Side-chain mutations in a minibinder against a PaaX-like Cas2-like domain protein

A binder at this site must cover exposed aliphatic and aromatic side chains while accommodating the charged residues that lie among them. The largely helical surface belongs to the transcriptional repressor PaaX-like central Cas2-like domain-containing protein from Candidatus Daviesbacteria. All structures and binding effects described here come from computation, not experiment.

Target sequence: MNVITEEIMENLIDLVARPHRLVYGYFPKEYSRNSINKAVHRLTEKGYIQKGTMEDEICIKLTELGLKAFQGISERKIEKRFLNVKPKKFKWDGVWRVVIFDIPEENKRVRYVLRETLKILGFRPLQKSVWISKRNFTKEIRKWVKELKLSQYILIFETKDLGSGN

Starting minibinder, 71 residues: MSEFEKYLKLFKELKSKIKGYPEGSSPEVVISLMSIQTGLSVEELYEFFLKKPEKLEVLAKIQKEIIKEME

Predicted complex (target, then binder):
């Protein structure tokens, strides 16, 4: 699979918005000019892009064929993310992950979604609104909570001690 | 309105388009799990499944297999 070509196509959104010049700064810094030039050459040969000159500047423009190919790449990227998720064998690192929440009754659907999601991720209730797990989902749950603007209601933290004499 | 109420509205639209939706599951739970496991945002997943609602069941099955392998 040609991952570099797919990444070049995804970055061409800015080139379509600015079809008047090739701008190496739009590509990730880890790509060399030589690899970018090779990818541009291959895309031109396939008819996905075309080169032109406008006001003495070299410009690159997506073709209709290139636009269709880019749309297909985007859809495959989401499916590839699922296929590339590989669960690692769980080994406990000695740290508990604790989720606490205080969700108003008017938002009880949030509470339902949270509890069901936590159950499936391997959390168990210590109390009604205090759930624990040995599995490390701290970063992922924090990201999800923040994305949905639920940080005032839902907190996740780590501890080596559940407090019962430890 | 809160961002979570906006989220619920989007999934009401998605629920009306889903065929073969797993019994006893809700799209909100399924997509939340997908977001947590893949790192894709909830909005990316919603937009994808709005265009391809038939993929929800397929990818939810893959997600369930991933969870089983974690045990």
């Amino acid at each position: 699979m040609n991952v570099i070509t797919e990444e070049i196509m995804e970055n061409l959104i800015d080139l379509v918005a600015r079809p008047h010049r090739l701008v190496y700064g739009y590509f990730p810094k880890e790509y060399s000019r030589n690899s970018i030039n090779k990818a541009v050459h291959r895309l031109t040969e396939k008819g996905y892009i075309q080169k032109g000159t406008m006001e003495d500047e070299i410009c690159i423009k997506l073709t209709e064929l290139g636009l269709k190919a880019f749309q297909g790449i985007s859809e495959r990227k989401i499916e590839k993310r699922f296929l590339n998720v590989k669960p690692k064998k769980f080994k406990w690192d000695g740290v508990w992950r604790v989720v606490i929440f205080d969700i108003p009754e008017e938002n009880k659907r949030v509470r339902y979604v949270l509890r069901e999601t936590l159950k499936i991720l391997g959390f168990r209730p210590l109390q009604k609104s205090v759930w624990i797990s040995k599995r490390n989902f701290t970063k992922e749950i924090r990201k999800w909570v923040k994305e949905l603007k639920l940080s005032q209601y839902i907190l996740i933290f780590e501890t080596k001690d559940l407090g019962s004499g430890n | 309105m809160s961002e979570f109420e906006k989220y619920l509205k989007l999934f009401k639209e998605l629920k009306s388009k889903i065929k073969g939706y797993p019994e006893g599951s809700s799209p909100e739970v399924v997509i939340s799990l997908m977001s947590i496991q893949t790192g894709l945002s909830v909005e990316e997943l919603y937009e994808f499944f709005l265009k391809k609602p038939e993929k929800l069941e397929v990818l939810a099955k893959i997600q369930k297999e991933i969870i089983k392998e974690m045990e």

Each step makes one mutation in the working design, the best binder so far, and is compared with it.

1. Leucine 59, in binder helix 4, rests against target Phe82 and is changed to methionine. The resulting binder is predicted to engage the target about as tightly as the working design does. Methionine keeps the contact, and binder Ile62 and Gln63 also reach the ring, suggesting that either flexible hydrophobic residue fits. Leucine is retained.

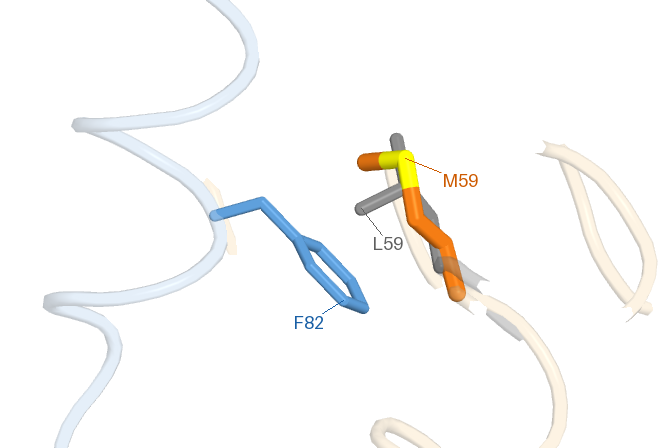
Leucine 59 to methionine beside target Phe82, with the old side chain gray, the new one orange and the target blue. In every panel, a dashed line is a polar contact in that particular model; the text goes by what most predictions agree on, which may be fewer bonds.

2. Valine 29 to aspartate alters a helix 2 residue that touches target Val113 and Glu116. Benchmarked against the working design, the variant ranks far lower for predicted binding. It cannot be placed reliably, so its contacts are unknown. A carboxylate would plausibly be unwelcome between a hydrophobic residue and another acid.

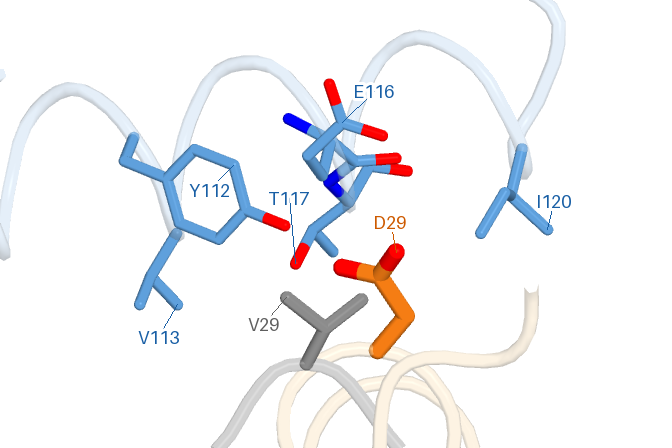
Valine 29 to aspartate, overlaid on the earlier pose, near target Tyr112, Val113 and Glu116.

3. Leucine 45 to isoleucine changes a helix 3 contact with target Phe82. Modelled binding worsens sharply. Isoleucine still meets Phe82, so the contacts do not explain the loss. Its branch next to the backbone may suit the helix less well.

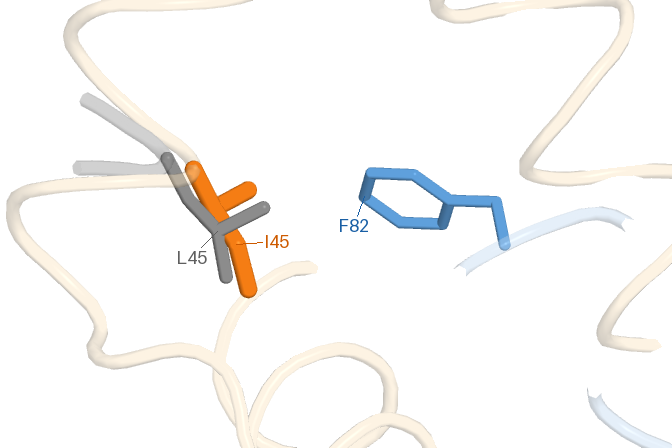
Leucine 45 to isoleucine beside target Phe82.

4. Leucine 40 to tyrosine affects the loop after helix 2, where leucine lies against target Ile78 and Arg81. Per the model, the mutation probably lowers affinity. Tyrosine keeps both partners, which suggests that side-chain shape matters beyond simply reaching them.

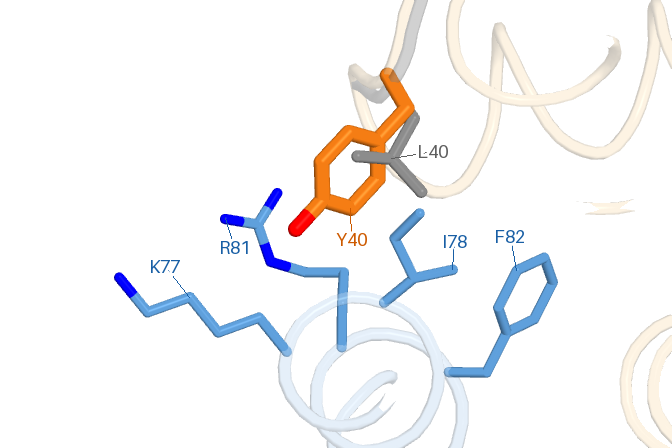
Leucine 40 to tyrosine among target Lys77, Ile78, Arg81 and Phe82.

5. Isoleucine 66 to phenylalanine replaces a helix 4 residue touching Val85 and Pro87 in a target loop. The binder bearing it is predicted to engage the target more tightly than the working design does. The ring lies against target Lys86 and Pro87, and the gain may reflect the favorable packing of aromatic rings on proline. Contacts also change elsewhere, including a new hydrogen bond from binder Glu5 to target Asn107. The mutation is carried forward.

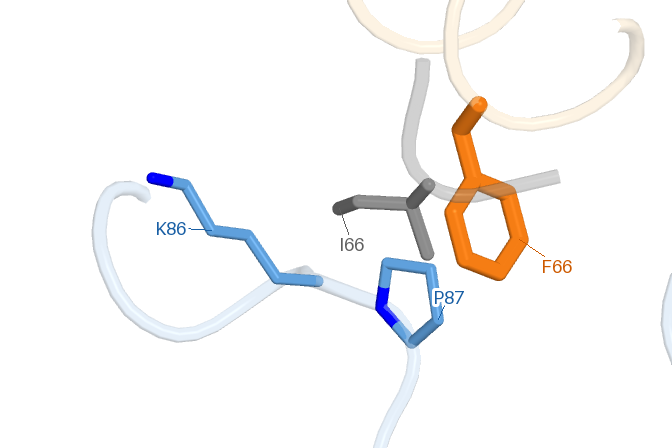
Isoleucine 66 to phenylalanine by target Lys86 and Pro87, with the old binder overlaid on the new pose.

6. Leucine 40 to isoleucine revisits the loop contact with target Ile78 and Arg81. Against the working design, this variant ranks far lower for computed binding. Both contacts persist, but target Glu147 loses its packing with binder Val42 and its backbone hydrogen bond with binder Glu43. Branching near the backbone may disturb the loop and the start of helix 3.

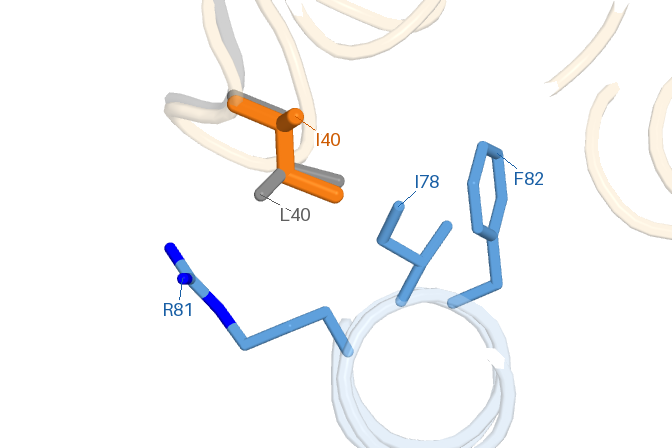
Leucine 40 to isoleucine near target Ile78, Arg81 and Phe82.

7. Serine 32 to phenylalanine replaces a helix 2 residue that touches and hydrogen-bonds to target Trp144. Predicted binding holds about level. The ring gives up the hydrogen bond but contacts target Val113, Trp144 and Leu148, so added hydrophobic burial may offset the polar loss. Serine stays.

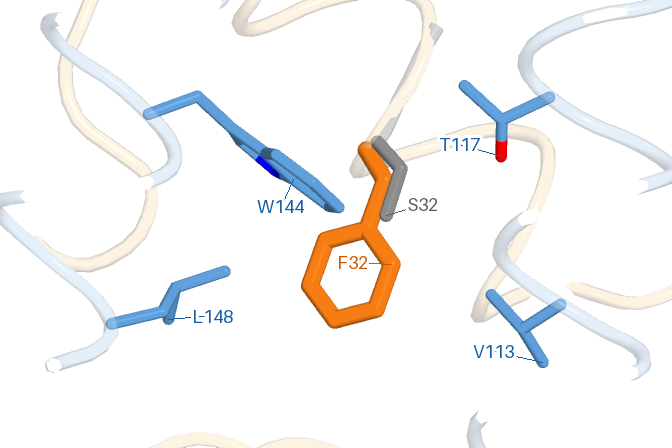
Serine 32 to phenylalanine among target Val113, Thr117, Trp144 and Leu148.

8. Serine 41 to alanine changes a loop residue that only grazes target Glu147. Per the model, affinity probably falls steeply. Alanine makes the same marginal contact, which leaves the loss unexplained locally, although the distant bond from binder Glu5 to target Asn107 disappears. The serine hydroxyl may cap helix 3, a role alanine cannot fill.

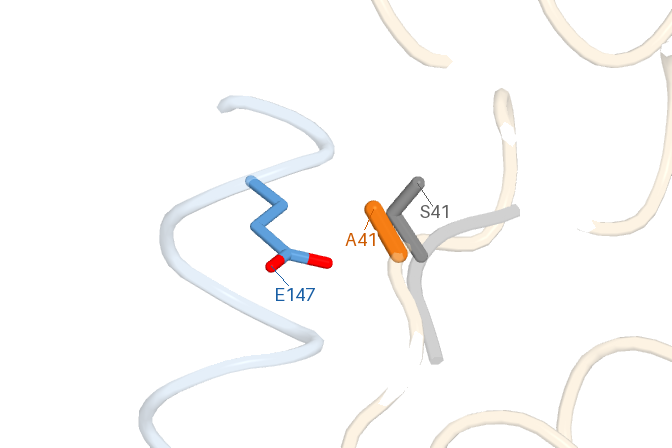
Serine 41 to alanine near target Glu147.

9. Lysine 55, in helix 4, forms a salt bridge with target Glu79 and is changed to isoleucine. This binder is expected to engage the target far less tightly than the working design does. No dependable bound arrangement emerges. Isoleucine cannot pair with the glutamate, a likely source of the loss.

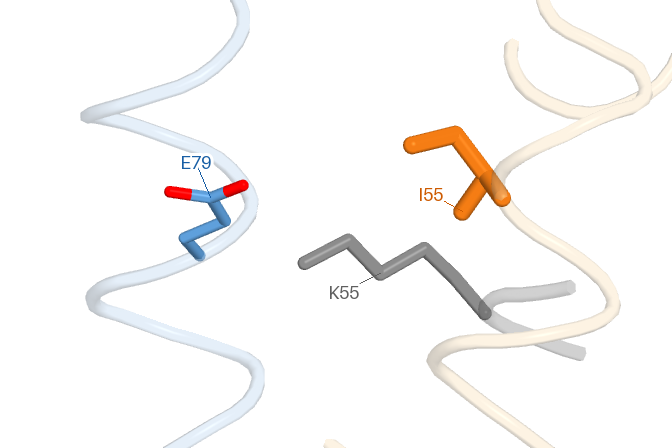
Lysine 55 to isoleucine, overlaid on the earlier pose, near target Glu79.

10. Glutamate 44 to arginine reverses the charge of a helix 3 residue with no consistent target contact. Benchmarked against the working design, the variant ranks higher for predicted binding. Arginine forms a salt bridge with target Asp14 and a hydrogen bond with target Ser74. Its length and positive charge probably recruit a patch that glutamate could not use. The mutation joins the working design.

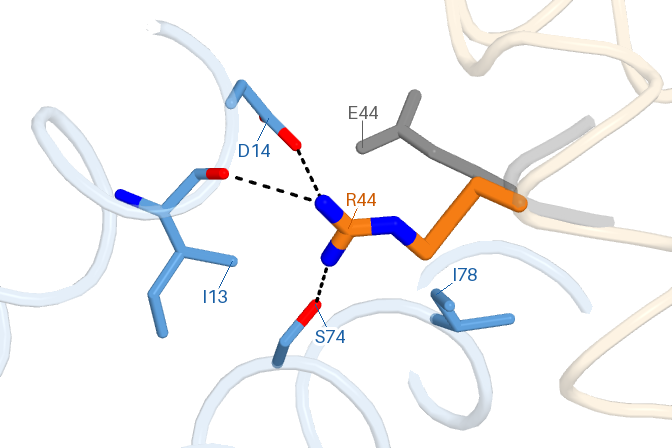
Glutamate 44 to arginine near target Ile13, Asp14, Ser74 and Ile78.

11. Glutamate 28 to aspartate shortens a helix 2 residue that pairs with target Arg109 and touches Val113. Computed binding worsens greatly. Both contacts survive, but binder Met1 leaves target Asn107, Val110 and Leu150. Holding the salt bridge with a shorter side chain may strain the surrounding interface.

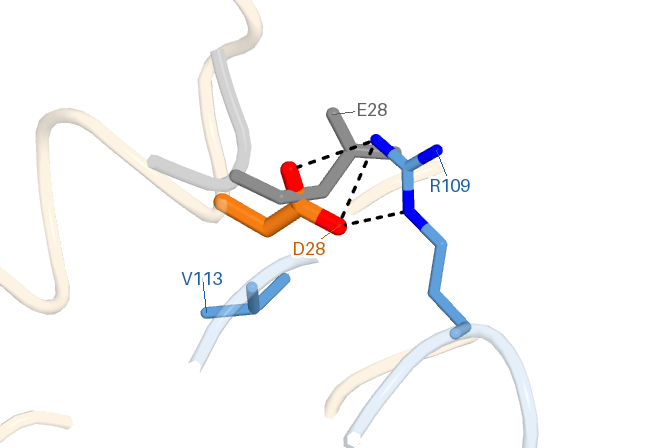
Glutamate 28 to aspartate beside target Arg109 and Val113.

12. Lysine 52 to asparagine alters the loop before helix 4, where lysine now forms a salt bridge with target Glu79. The model indicates that affinity probably drops. Asparagine loses the bridge and only brushes target Glu75, consistent with this acidic stretch preferring a long, positive partner.

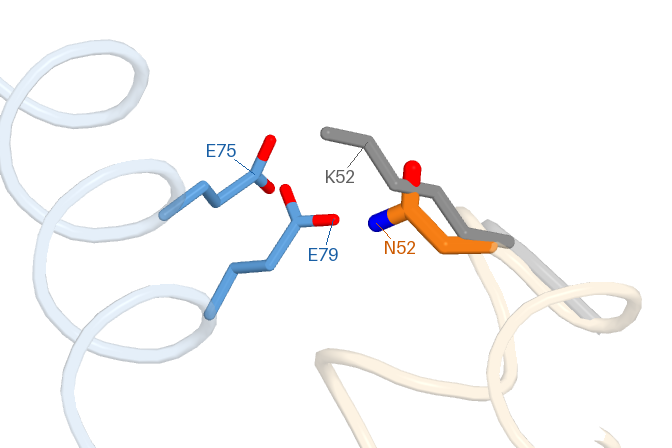
Lysine 52 to asparagine near target Glu75 and Glu79.

13. Glutamine 37 to histidine changes a helix 2 contact with target Leu121. The binder bearing it is predicted to engage the target less tightly than the working design does. Histidine meets target Phe137 instead, and binder Met1 loses contacts. The rigid ring may be unable to follow glutamine's path to Leu121.

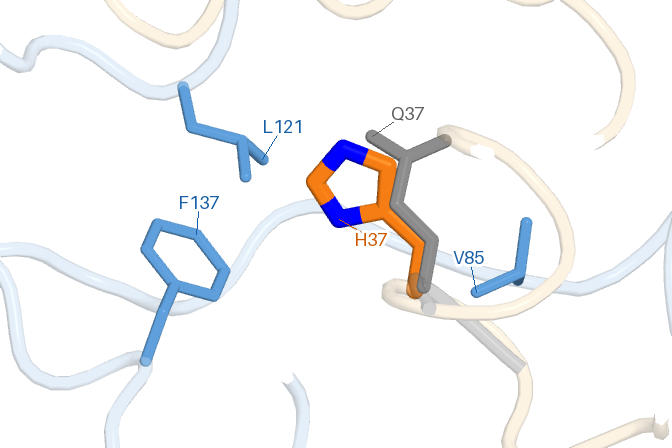
Glutamine 37 to histidine among target Val85, Leu121 and Phe137.

14. Leucine 40 to isoleucine recurs, now in the binder carrying Arg44, where leucine touches target Ile78. The variant ranks far below the working design for modelled binding. Isoleucine has no stable target contact, the binder shifts, and helix 2 loses packing against target Thr117 and Phe137. This supports the inference that the loop depends on leucine's shape.

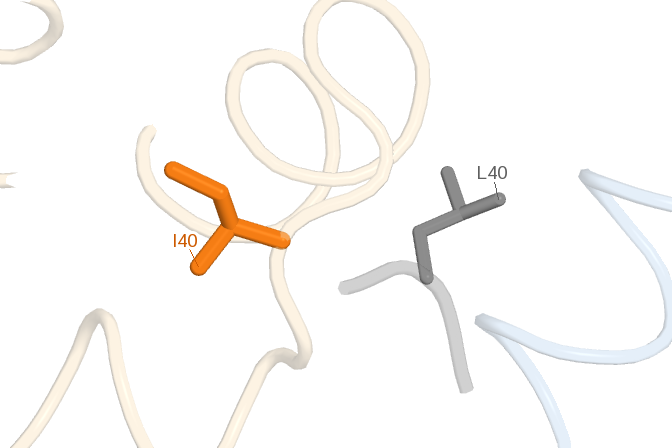
Leucine 40 to isoleucine, with the old binder overlaid on the new pose.

15. Serine 35 to lysine lengthens a helix 2 residue in only slight contact with target Trp144 and Glu147. Predicted binding worsens markedly. Lysine gains a salt bridge to Glu147 and lies against target Trp144 and Leu148, but hydrogen bonds from binder Ser26 to target Arg109 and from binder Ser32 to Trp144 vanish. The added bulk may displace interactions worth more than those it creates.

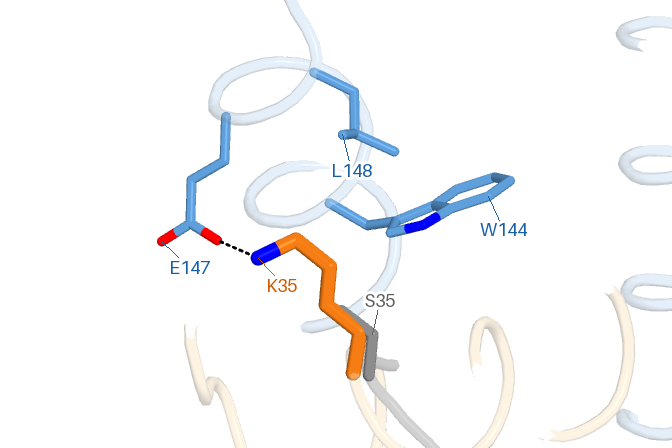
Serine 35 to lysine beside target Trp144, Glu147 and Leu148.

16. Glutamine 37 to lysine places a charge at the contact with target Leu121. Per the model, this probably lowers affinity by a wide margin. Lysine touches target Val85 as well as Leu121, while binder Arg44 loses target Asp14 and binder Phe66 loses target Pro87. A charge may be costly among these hydrophobic residues, and the histidine result suggests that shape also matters.

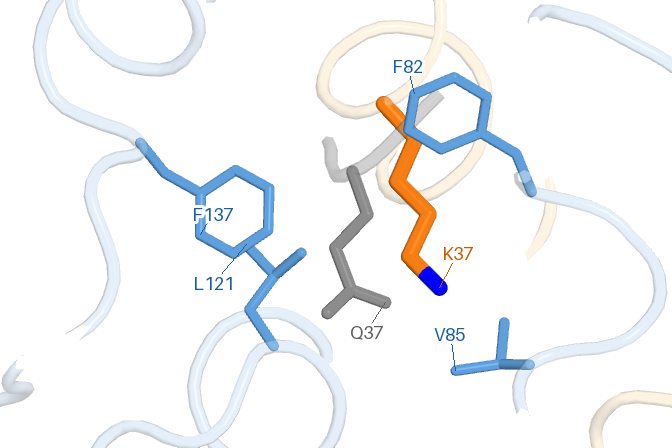
Glutamine 37 to lysine among target Phe82, Val85, Leu121 and Phe137.

17. Valine 29 to isoleucine enlarges the helix 2 residue lying against target Val113 and Glu116. This binder is predicted to engage the target far less tightly than the working design does. Isoleucine keeps both partners and adds target Tyr112, so the contacts offer no explanation. Together with the aspartate result, this suggests a need for a side chain both small and nonpolar.

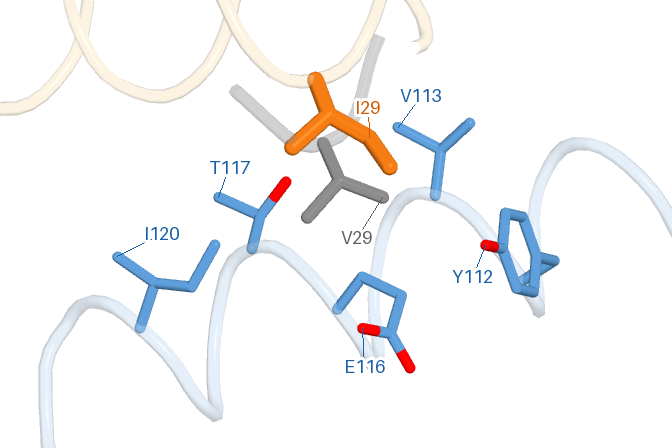
Valine 29 to isoleucine near target Tyr112, Val113 and Glu116.

The best design overall combines isoleucine 66 to phenylalanine with glutamate 44 to arginine. Its predicted binding is far better than that of the start, and its interface is modelled with confidence.

Final sequence: MSEFEKYLKLFKELKSKIKGYPEGSSPEVVISLMSIQTGLSVERLYEFFLKKPEKLEVLAKIQKEFIKEME

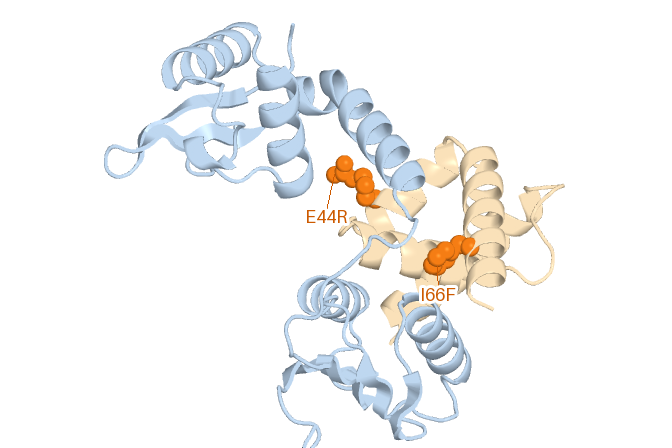
The final complex, with the target pale blue, the binder pale orange and the mutated side chains, Arg44 and Phe66, as orange spheres.

The predictions favor a closely fitted hydrophobic center with complementary charges around it. In the model, binder Phe4, Leu33 and Ile36, which are not varied here, cover a target surface that includes Val113, Ile120, Leu121, Trp144 and Leu148. Among the binder residues tested, the preferences are compact valine at 29, neutral and flexible glutamine at 37, leucine at 40 and 45, and an aromatic ring at 66 against target Pro87. Serine is favored at 35 and 41, while position 32 also accepts phenylalanine and position 59 methionine.

At the edges, the predictions favor long charged side chains: binder Arg44 for target Asp14, binder Lys52 and Lys55 for target Glu79, and binder Glu28 for target Arg109. They disfavor shortening or removing such partners, introducing charge at binder positions 29, 35 or 37, and substituting isoleucine at 29, 40 or 45, even where the contacts appear to be kept or extended.